The target was the regulatory protein RecX from Alteromonadaceae, possibly a single domain of it: MTDNTPSSIRETLTRLLARREHSERELYQKLQQRGISAQELSPILEQFKQRGWQSNLRFAESFVRQRIAKGQGQLRIRNELRERGVEDSAVNQALAEQDVDWFELAKTVHDKKFSRDALPLTAQQKQKHQRYLQYRGFSPDQIQYACSCEFSHPGFKRKSTF

The starting binder was a 119-residue nanobody, numbered sequentially rather than by an antibody scheme: QVQLVESGGGLVQAGGSLRLSCAASGSIPGIIAMGWYRQAPGKQRELVAAIFSSGREIYADSVKGRFTISRDNAKNTVYLQMNSLKPGDTAVYYCNLMVMESGSFYDYWGQGTQVTVSS

This is the structural model for those sequences.
């Protein structure tokens, strides 16, 4: 941290944005940690937004891709984006663009974590599986799907959503 | 003083391709980013693509997957490969160079090249 001049603030924003996407709120938080007030940052960040170097939508798109690759469910991704100040329209657009089969993602995450549990599962193990997927951010329907496939034989119908 | 020379614009049918280039010459201090902006009639100038000195690329949502920005650092030249062109891509395309000199940012802009996409 060198100082709070406009030139120093522009240099800091340039380095951050050249490295990766950031949400607007994230930039305020990072620069506040460096002793730069919202009043000092706001007019300069507006210039970066106008030139297209900062975009909450691009941040959301990058965030969604990264979290899907880590096996996070849609509910958690939405909550984390909102915490980072991303407006609902950008969240919805970023999620829609990924065209994710959330049921299959939940199944994949479940099987990767619990492939070594012996069948049949105890009630305690079933509860542990469901709690884990809920923590990862999957909806009840997606959790039912992921856990039900573990107990199904070929030819049985898939269980209904809840 | 920096001079930007743009080329590659023109008329093309929808679905076609064009490649824009922009060479920067003169005494060029620390380059921060090179890029392309466009302006259609009645609209504000908007970012199309940029490439930072770090190599990181950003793209407008409307051109992702169809346009590719690249650069030749030895020639200080930036390129925009435009594929699968649509009538909505019709605009004047401007090359942009952002530099840092003596702690200040400077933008240099080309004169613009017309891209027209017919249906």
């Amino acid at each position: 941290m060198t100082d709070n001049t406009p030139s120093s603030i522009r240099e800091t924003l340039t380095r951050l944005l050249a490295r990766r996407e950031h949400s607007e709120r994230e930039l305020y938080q990072k620069l506040q940690q460096r002793g730069i007030s919202a009043q000092e940052l706001s007019p300069i960040l507006e210039q970066f937004k106008q030139r297209g170097w900062q975009s909450n939508l691009r941040f959301a798109e990058s965030f969604v891709r990264q979290r899907i690759a880590k096996g996070q469910g849609q509910l958690r991704i939405r909550n984390e984006l909102r915490e980072r100040g991303v407006e609902d329209s950008a969240v919805n657009q970023a999620l829609a663009e990924q065209d994710v089969d959330w049921f299959e993602l939940a199944k994949t995450v479940h099987d990767k974590k619990f492939s070594r549990d012996a069948l049949p599962l105890t009630a305690q193990q079933k509860q542990k599986h469901q709690r884990y997927l809920q923590y990862r951010g999957f909806s009840p329907d997606q959790i039912q799907y992921a856990c039900s496939c573990e107990f199904s034989h070929p030819g049985f119908k898939r269980k209904s959503t809840f | 003083q920096v001079q930007l020379v743009e080329s590659g614009g023109g008329l093309v049918q929808a679905g076609g391709s064009l490649r824009l280039s922009c060479a920067a010459s003169g005494s060029i201090p620390g380059i921060i980013a090179m890029g392309w902006y466009r302006q259609a009639p009645g609209k504000q100038r908007e970012l199309v693509a940029a490439i930072f000195s770090s190599g990181r690329e950003i793209y407008a949502d409307s051109v992702k997957g169809r346009f590719t920005i690249s650069r030749d650092n030895a020639k200080n030249t930036v390129y925009l490969q435009m594929n699968s062109l649509k009538p909505g891509d019709t605009a004047v395309y401007y090359c942009n160079l952002m530099v840092m000199e003596s702690g200040s940012f400077y933008d240099y802009w080309g004169q613009g090249t017309q891209v027209t996409v017919s249906s």

The site was largely helical. Target Thr14, Leu17, Ala18 and Trp53 offered nonpolar surface, bordered by charged residues including Arg10, Glu21 and Arg51. The nanobody engaged it through its three binding loops (CDR1, CDR2 and CDR3) and part of its framework. All structures and effects on binding were predicted computationally, not measured in a laboratory. Each variant was built on, and compared with, the best design at that point, called the parent sequence.

The first variant was S54N/E57T/F105W. In CDR2, Ser54 hydrogen-bonded to the backbone of target Ala18 and Glu57 had no stable partner, while Phe105 in CDR3 lay against target Arg10 and Thr14. The predicted verdict was a gain, and the variant became the parent sequence. Asn54 kept the hydrogen bond, Thr57 remained unengaged, and Trp105 contacted target Arg10, Phe48 and Arg51. The larger indole ring plausibly covered more surface, although its contribution was not isolated.

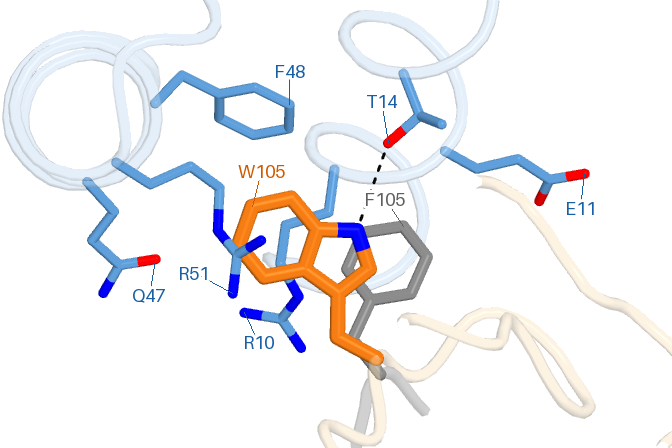
F105W beside target Arg10, Thr14, Phe48 and Arg51, with the old side chain gray, the new one orange and target residues blue. Each close-up shows one of several predicted models, with close polar atoms joined by dashes; only those that persist from model to model count as bonds in the text.

F52Y/R56N/W105Y changed that tryptophan and two CDR2 residues. Phe52 rested on target Ala18 and Trp53. Arg56 hydrogen-bonded to the backbone of target Leu17 and Ala18, lay against Arg20 and formed a salt bridge with Glu21. The variant was predicted to reduce affinity sharply, and no reliable binding arrangement emerged. Asparagine, short and neutral, could hardly have replaced the arginine's network.

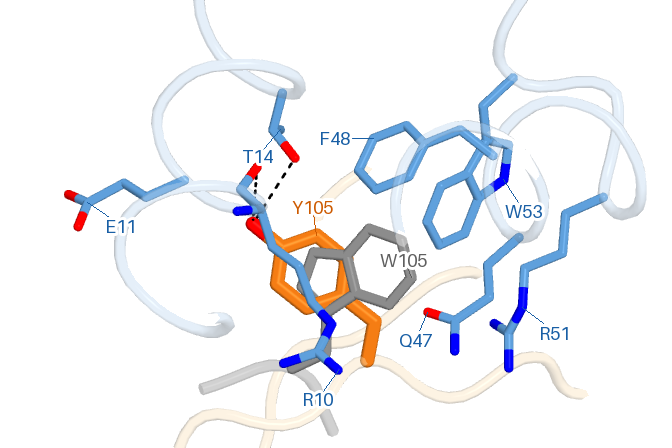
W105Y with target Arg10, Phe48, Arg51 and Trp53.

R56K/N96D/G103S replaced the same arginine, along with two CDR3 residues: Asn96 grazed target Arg51, and Gly103 grazed target Ser7, Arg10 and Glu11. The model suggested that recognition was severely hindered. Asp96 gained a salt bridge with target Arg51 and Ser103 brushed Ser7, but Lys56 merely rested on target Ala18, without the hydrogen bonds or the Glu21 salt bridge. Positive charge alone therefore seemed insufficient at position 56, where arginine's guanidinium group could serve several partners at once.

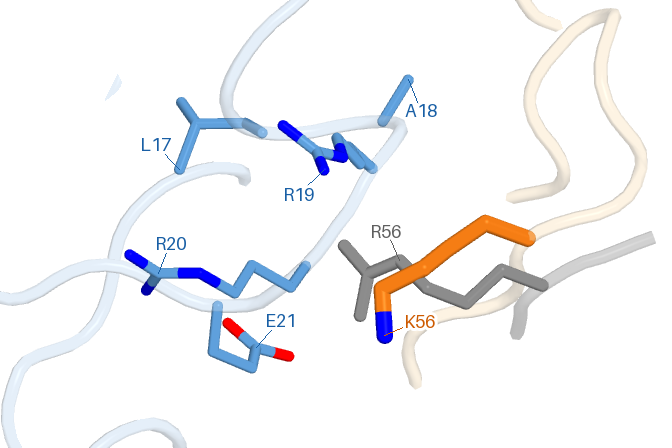
R56K with target Leu17, Ala18, Arg20 and Glu21.

In I32L/A33I/S104Q, the CDR1 residues Ile32 and Ala33 both touched target Trp53, with Ile32 also reaching Thr14, while Ser104 in CDR3 had no lasting contact. The modeled complex indicated tighter binding, and this variant became the parent sequence. Leu32 retained only target Thr14, Ile33 spanned Thr14 and Trp53, and Gln104 skimmed Ser7. Binder Phe52 exchanged target Trp53 for Thr14 and Leu17, keeping Ala18. The bulkier isoleucine may have filled space that alanine had left empty.

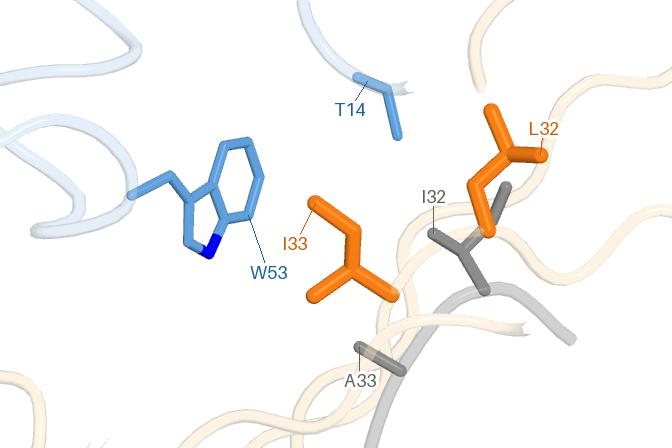
A33I and I32L with target Thr14 and Trp53.

I33V/F52Q/Y59D altered both Ile33 and Phe52 in this cluster, plus CDR2 Tyr59, which only brushed target Arg58. The prediction was a major setback, with no dependable model of the complex. A shorter side chain at 33 and a polar amide at 52 probably depleted the hydrophobic center.

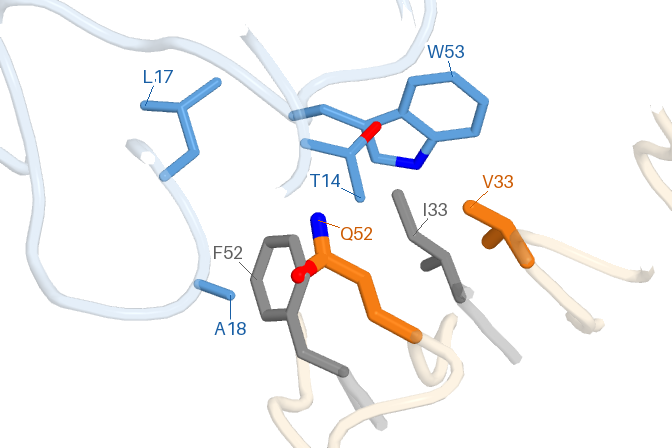
F52Q and I33V with target Thr14, Leu17, Ala18 and Trp53.

L32N/R56L/D107N involved the Leu32 contact with target Thr14 and two salt bridges, from Arg56 to target Glu21 and from CDR3 Asp107 to target Arg51. It greatly weakened predicted binding, leaving the nanobody's position uncertain. Neither leucine nor asparagine could form an ion pair, so the loss of both bridges was a likely cause.

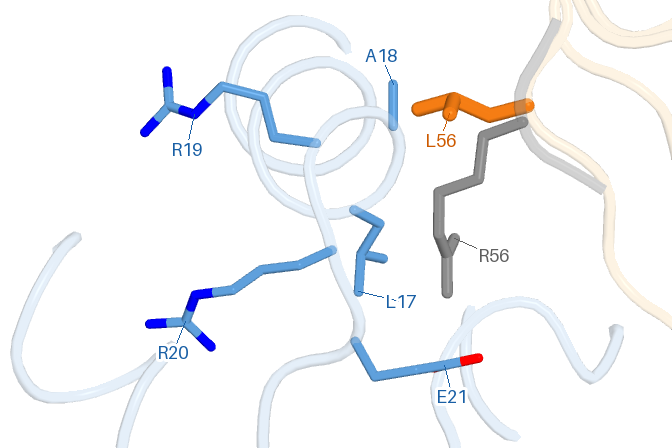
R56L with target Leu17, Ala18, Arg20 and Glu21, with the binders superimposed.

F52M/I58R/D107S changed Phe52, the bridging Asp107, and CDR2 Ile58, which lay against target Trp53 and Arg58. The computed verdict was a heavy loss, without a credible complex. An arginine at binder position 58 may have been repelled by target Arg58, though the missing ring and carboxylate offered equally reasonable explanations.

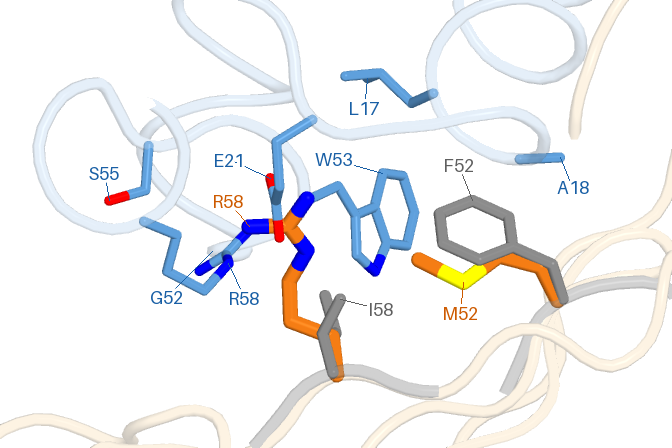
I58R and F52M with target Leu17, Ala18, Trp53 and Arg58, with the binders superimposed.

I33T/F52Y/I58D changed three hydrophobic residues that together covered target Thr14, Leu17, Ala18, Trp53 and Arg58. It was predicted to reduce affinity substantially. The nanobody moved to another surface, where Thr33 hydrogen-bonded to target Asp141, Tyr52 met target Phe103, Asp141 and Tyr145, and Asp58 grazed Tyr145. Added polarity presumably made the original patch less attractive, and the new contacts did not compensate.

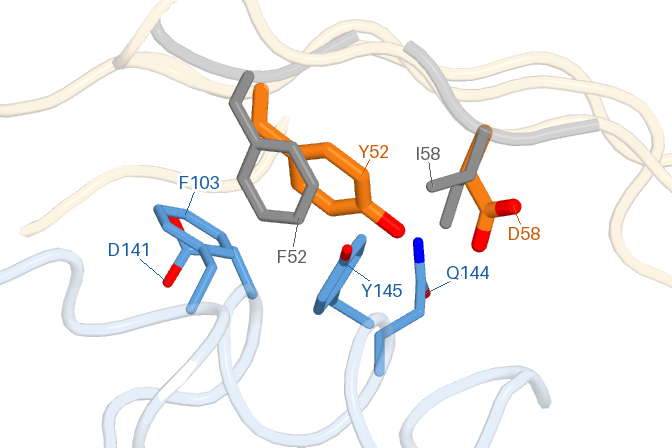
F52Y and I58D with target Phe103, Asp141 and Tyr145, with the binders superimposed.

N54I/G103A/D107E affected three polar links: Asn54 to the backbone of target Ala18, the Gly103 backbone to target Ser7, and Asp107 to target Arg51. The model suggested essentially unchanged recognition, and the parent sequence was retained. Ile54 traded the hydrogen bond for packing against target Ala18 and Arg19, Ala103 only brushed Ser7, and Glu107 kept the salt bridge. Binder Tyr37 and Asn96 lost hydrogen bonds to target Arg51, while the Trp105 backbone gained one to Ser7. These exchanges apparently balanced out, suggesting that the original hydrogen bonds at 54 and 103 were dispensable.

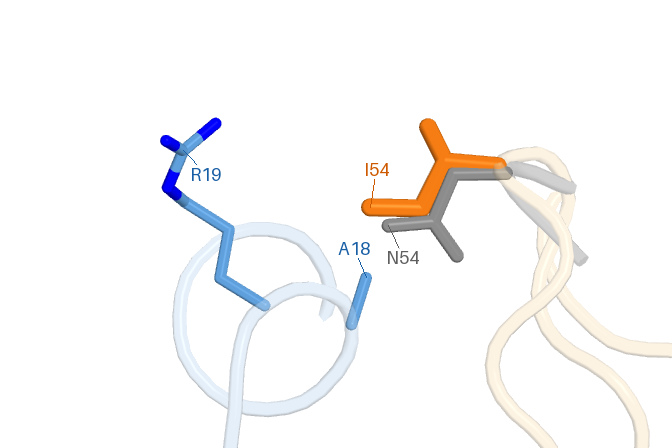
N54I with target Ala18 and Arg19.

In I33L/S53G/W105F, Ile33 had spanned target Thr14 and Trp53, Ser53 in CDR2 had no persistent partner, and Trp105 had contacted target Arg10, Phe48 and Trp53. The modeled complex pointed to looser binding. Leu33 lost target Thr14, and Gly53 remained unengaged. Phe105 lay against target Ser7 and Arg10, with a backbone hydrogen bond to Ser7, but reached neither aromatic residue. Both shape and size seemed to matter, since leucine branches differently from isoleucine and phenylalanine is smaller than tryptophan.

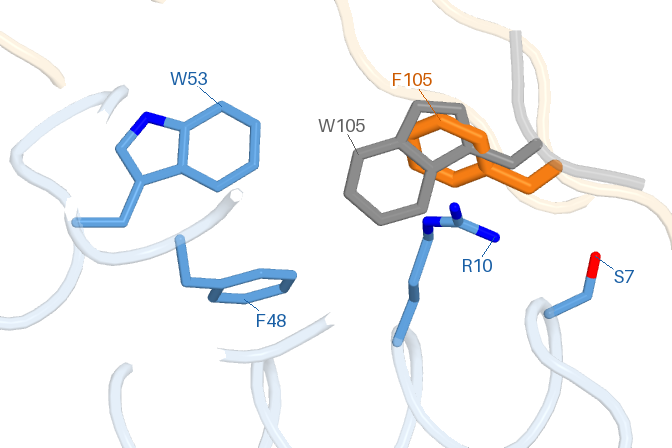
W105F with target Ser7, Arg10, Phe48 and Trp53.

I33V/F52R/D107S altered the two residues meeting at target Thr14 and the partner of target Arg51. Overall, it was a severe predicted setback, and the nanobody could not be placed reliably. Arginine at 52 would have put a charge against nonpolar target Leu17 and Ala18, probably compounding the loss of the acid at 107.

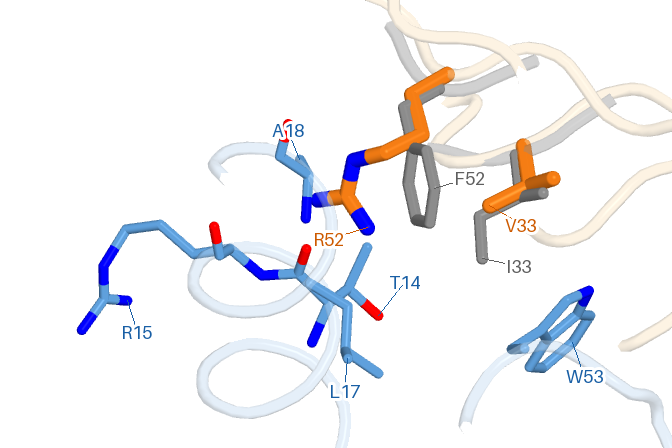
F52R and I33V with target Thr14, Leu17, Ala18 and Trp53, with the binders superimposed.

R56Y/I58R/W105Y changed the partner of target Glu21 and two residues bordering target Trp53. It weakened predicted binding markedly and yielded no trustworthy complex. Moving the positive charge from 56 to 58 presumably exchanged attraction to target Glu21 for repulsion from target Arg58, while Tyr105 offered a smaller ring.

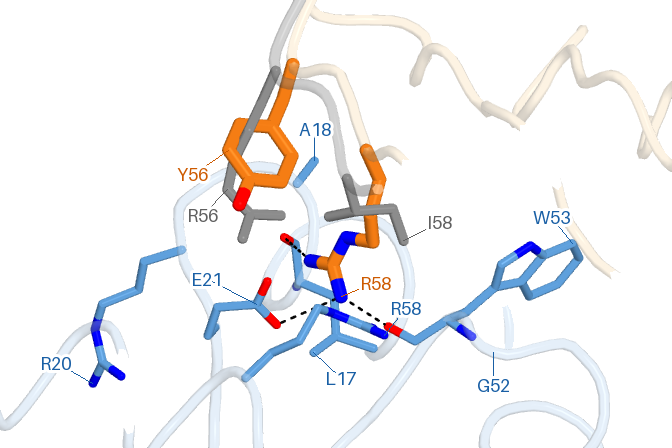
I58R and R56Y with target Glu21, Trp53 and Arg58.

I33V/F52L/D107G again addressed the Ile33 and Phe52 packing around target Thr14 and the Asp107 salt bridge. The predicted verdict was a large loss, with no well-defined binding mode. Valine and leucine preserved hydrophobicity but reduced volume, which may have loosened the fit. Removal of the acid could also have accounted for the result.

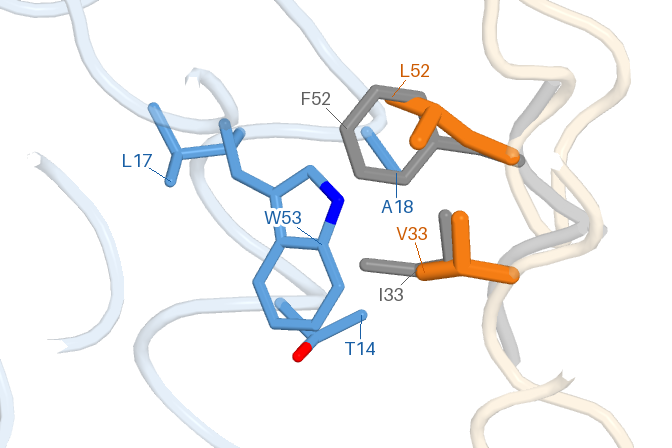
F52L and I33V with target Thr14, Leu17, Ala18 and Trp53, with the binders superimposed.

I58N/G103S/D107Q replaced residues that contacted target Trp53 and Arg58, Ser7, and Arg51, respectively. Affinity was predicted to fall steeply. The nanobody relocated, with Asn58 against target Tyr145 and Ser148, Gln107 hydrogen-bonded to the backbone of target Phe151, and Ser103 unengaged. Because the similarly sized glutamate had been tolerated at 107, the contrast suggested a need for negative charge, though the accompanying changes may have contributed.

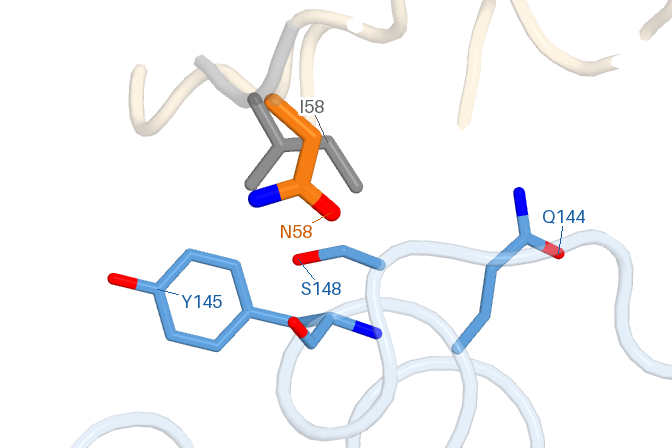
I58N with target Gln144, Tyr145 and Ser148, with the binders superimposed.

In P29F/M98I/E101A, only CDR3 Met98 had a stable contact, with target Trp53, whereas Pro29 in CDR1 and Glu101 in CDR3 had none. The model suggested enhanced recognition, and the variant became the parent sequence. Ile98 kept the Trp53 contact, Phe29 and Ala101 stayed unengaged, and binder Gly103 lost its hydrogen bond to target Ser7. The contacts did not explain the gain, which might have reflected altered loop conformations.

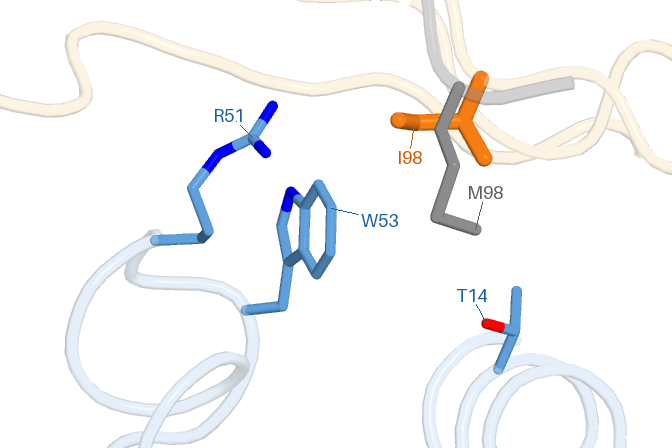
M98I with target Thr14, Arg51 and Trp53.

N54Y/G103L/D107L changed Asn54, hydrogen-bonded to target Ala18, Gly103, now only brushing target Ser7, and Asp107, paired with target Arg51. Modeling indicated far looser binding and gave no convincing arrangement. The salt bridge could no longer form, and the larger residues at 54 and 103 may have fitted poorly.

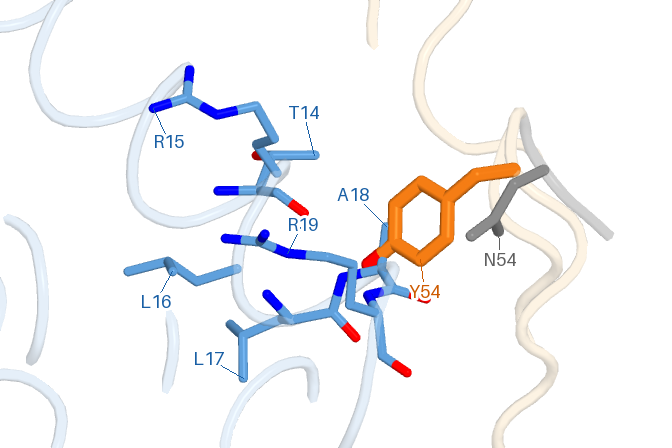
N54Y with target Leu17, Ala18 and Arg19, with the binders superimposed.

N54Y/G103L/W105M combined the same changes at 54 and 103 with one at Trp105, which lay against target Arg10, Phe48 and Trp53. The prediction amounted to a major setback. Tyr54 found no stable partner, and binder Arg56 lost its hydrogen bond to target Ala18. The backbones of Leu103 and Met105 both hydrogen-bonded to target Ser7, but Met105 packed only against Arg10. As with Phe105, bonding to Ser7 apparently could not offset the lost aromatic contacts, although Tyr54 and Leu103 may have shared responsibility.

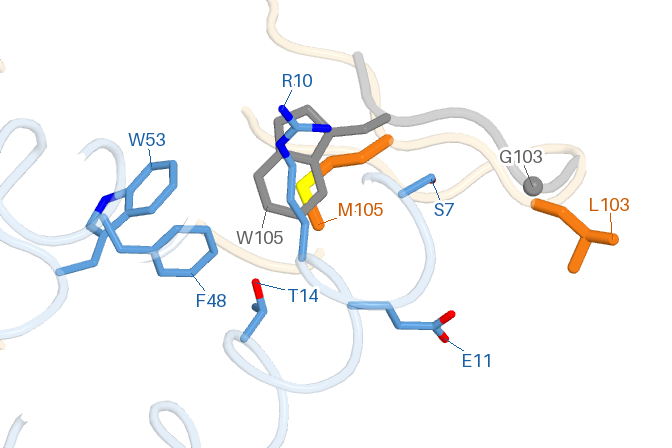
W105M and G103L with target Ser7, Arg10, Phe48 and Trp53.

The best design overall combined S54N/E57T/F105W, I32L/A33I/S104Q and P29F/M98I/E101A. It had a confidently modeled interface and was predicted to bind far better than the starting nanobody: QVQLVESGGGLVQAGGSLRLSCAASGSIFGILIMGWYRQAPGKQRELVAAIFSNGRTIYADSVKGRFTISRDNAKNTVYLQMNSLKPGDTAVYYCNLIVMASGQWYDYWGQGTQVTVSS

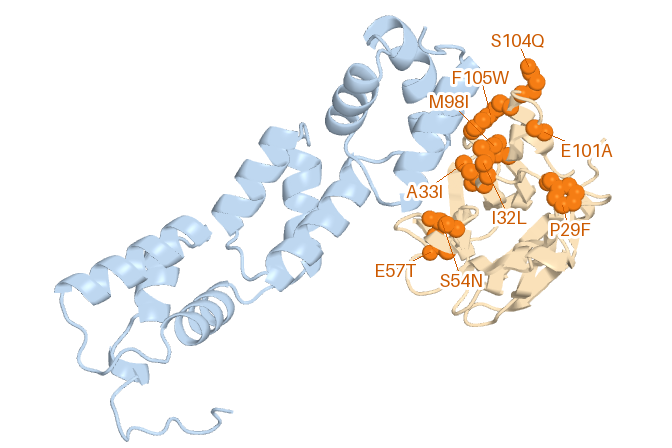
The final complex, with the target pale blue, the binder pale orange and side chains that differ from the start shown as orange spheres.

With the caveat that no change was tested alone, the predictions favored a closely fitted hydrophobic center. Binder Leu32, Ile33, Phe52, Ile58 and Ile98 covered target Thr14, Leu17, Ala18 and Trp53, while the large ring of Trp105 reached target Arg10, Phe48 and Trp53. Two charged anchors flanked this center. One was arginine at 56, pairing with target Glu21 and hydrogen-bonding to the nearby backbone. The other was aspartate or glutamate at 107, pairing with target Arg51, which binder Tyr37, Asn96 and Trp109 also engaged in the final design.

Positions 54 and 103 tolerated isoleucine and alanine, respectively, but both variants carrying tyrosine and leucine there fared badly. The predictions argued against replacing Phe52, Arg56 or Trp105, even with similar residues, against polar or charged side chains at 33 and 58, and against removing the negative charge at 107.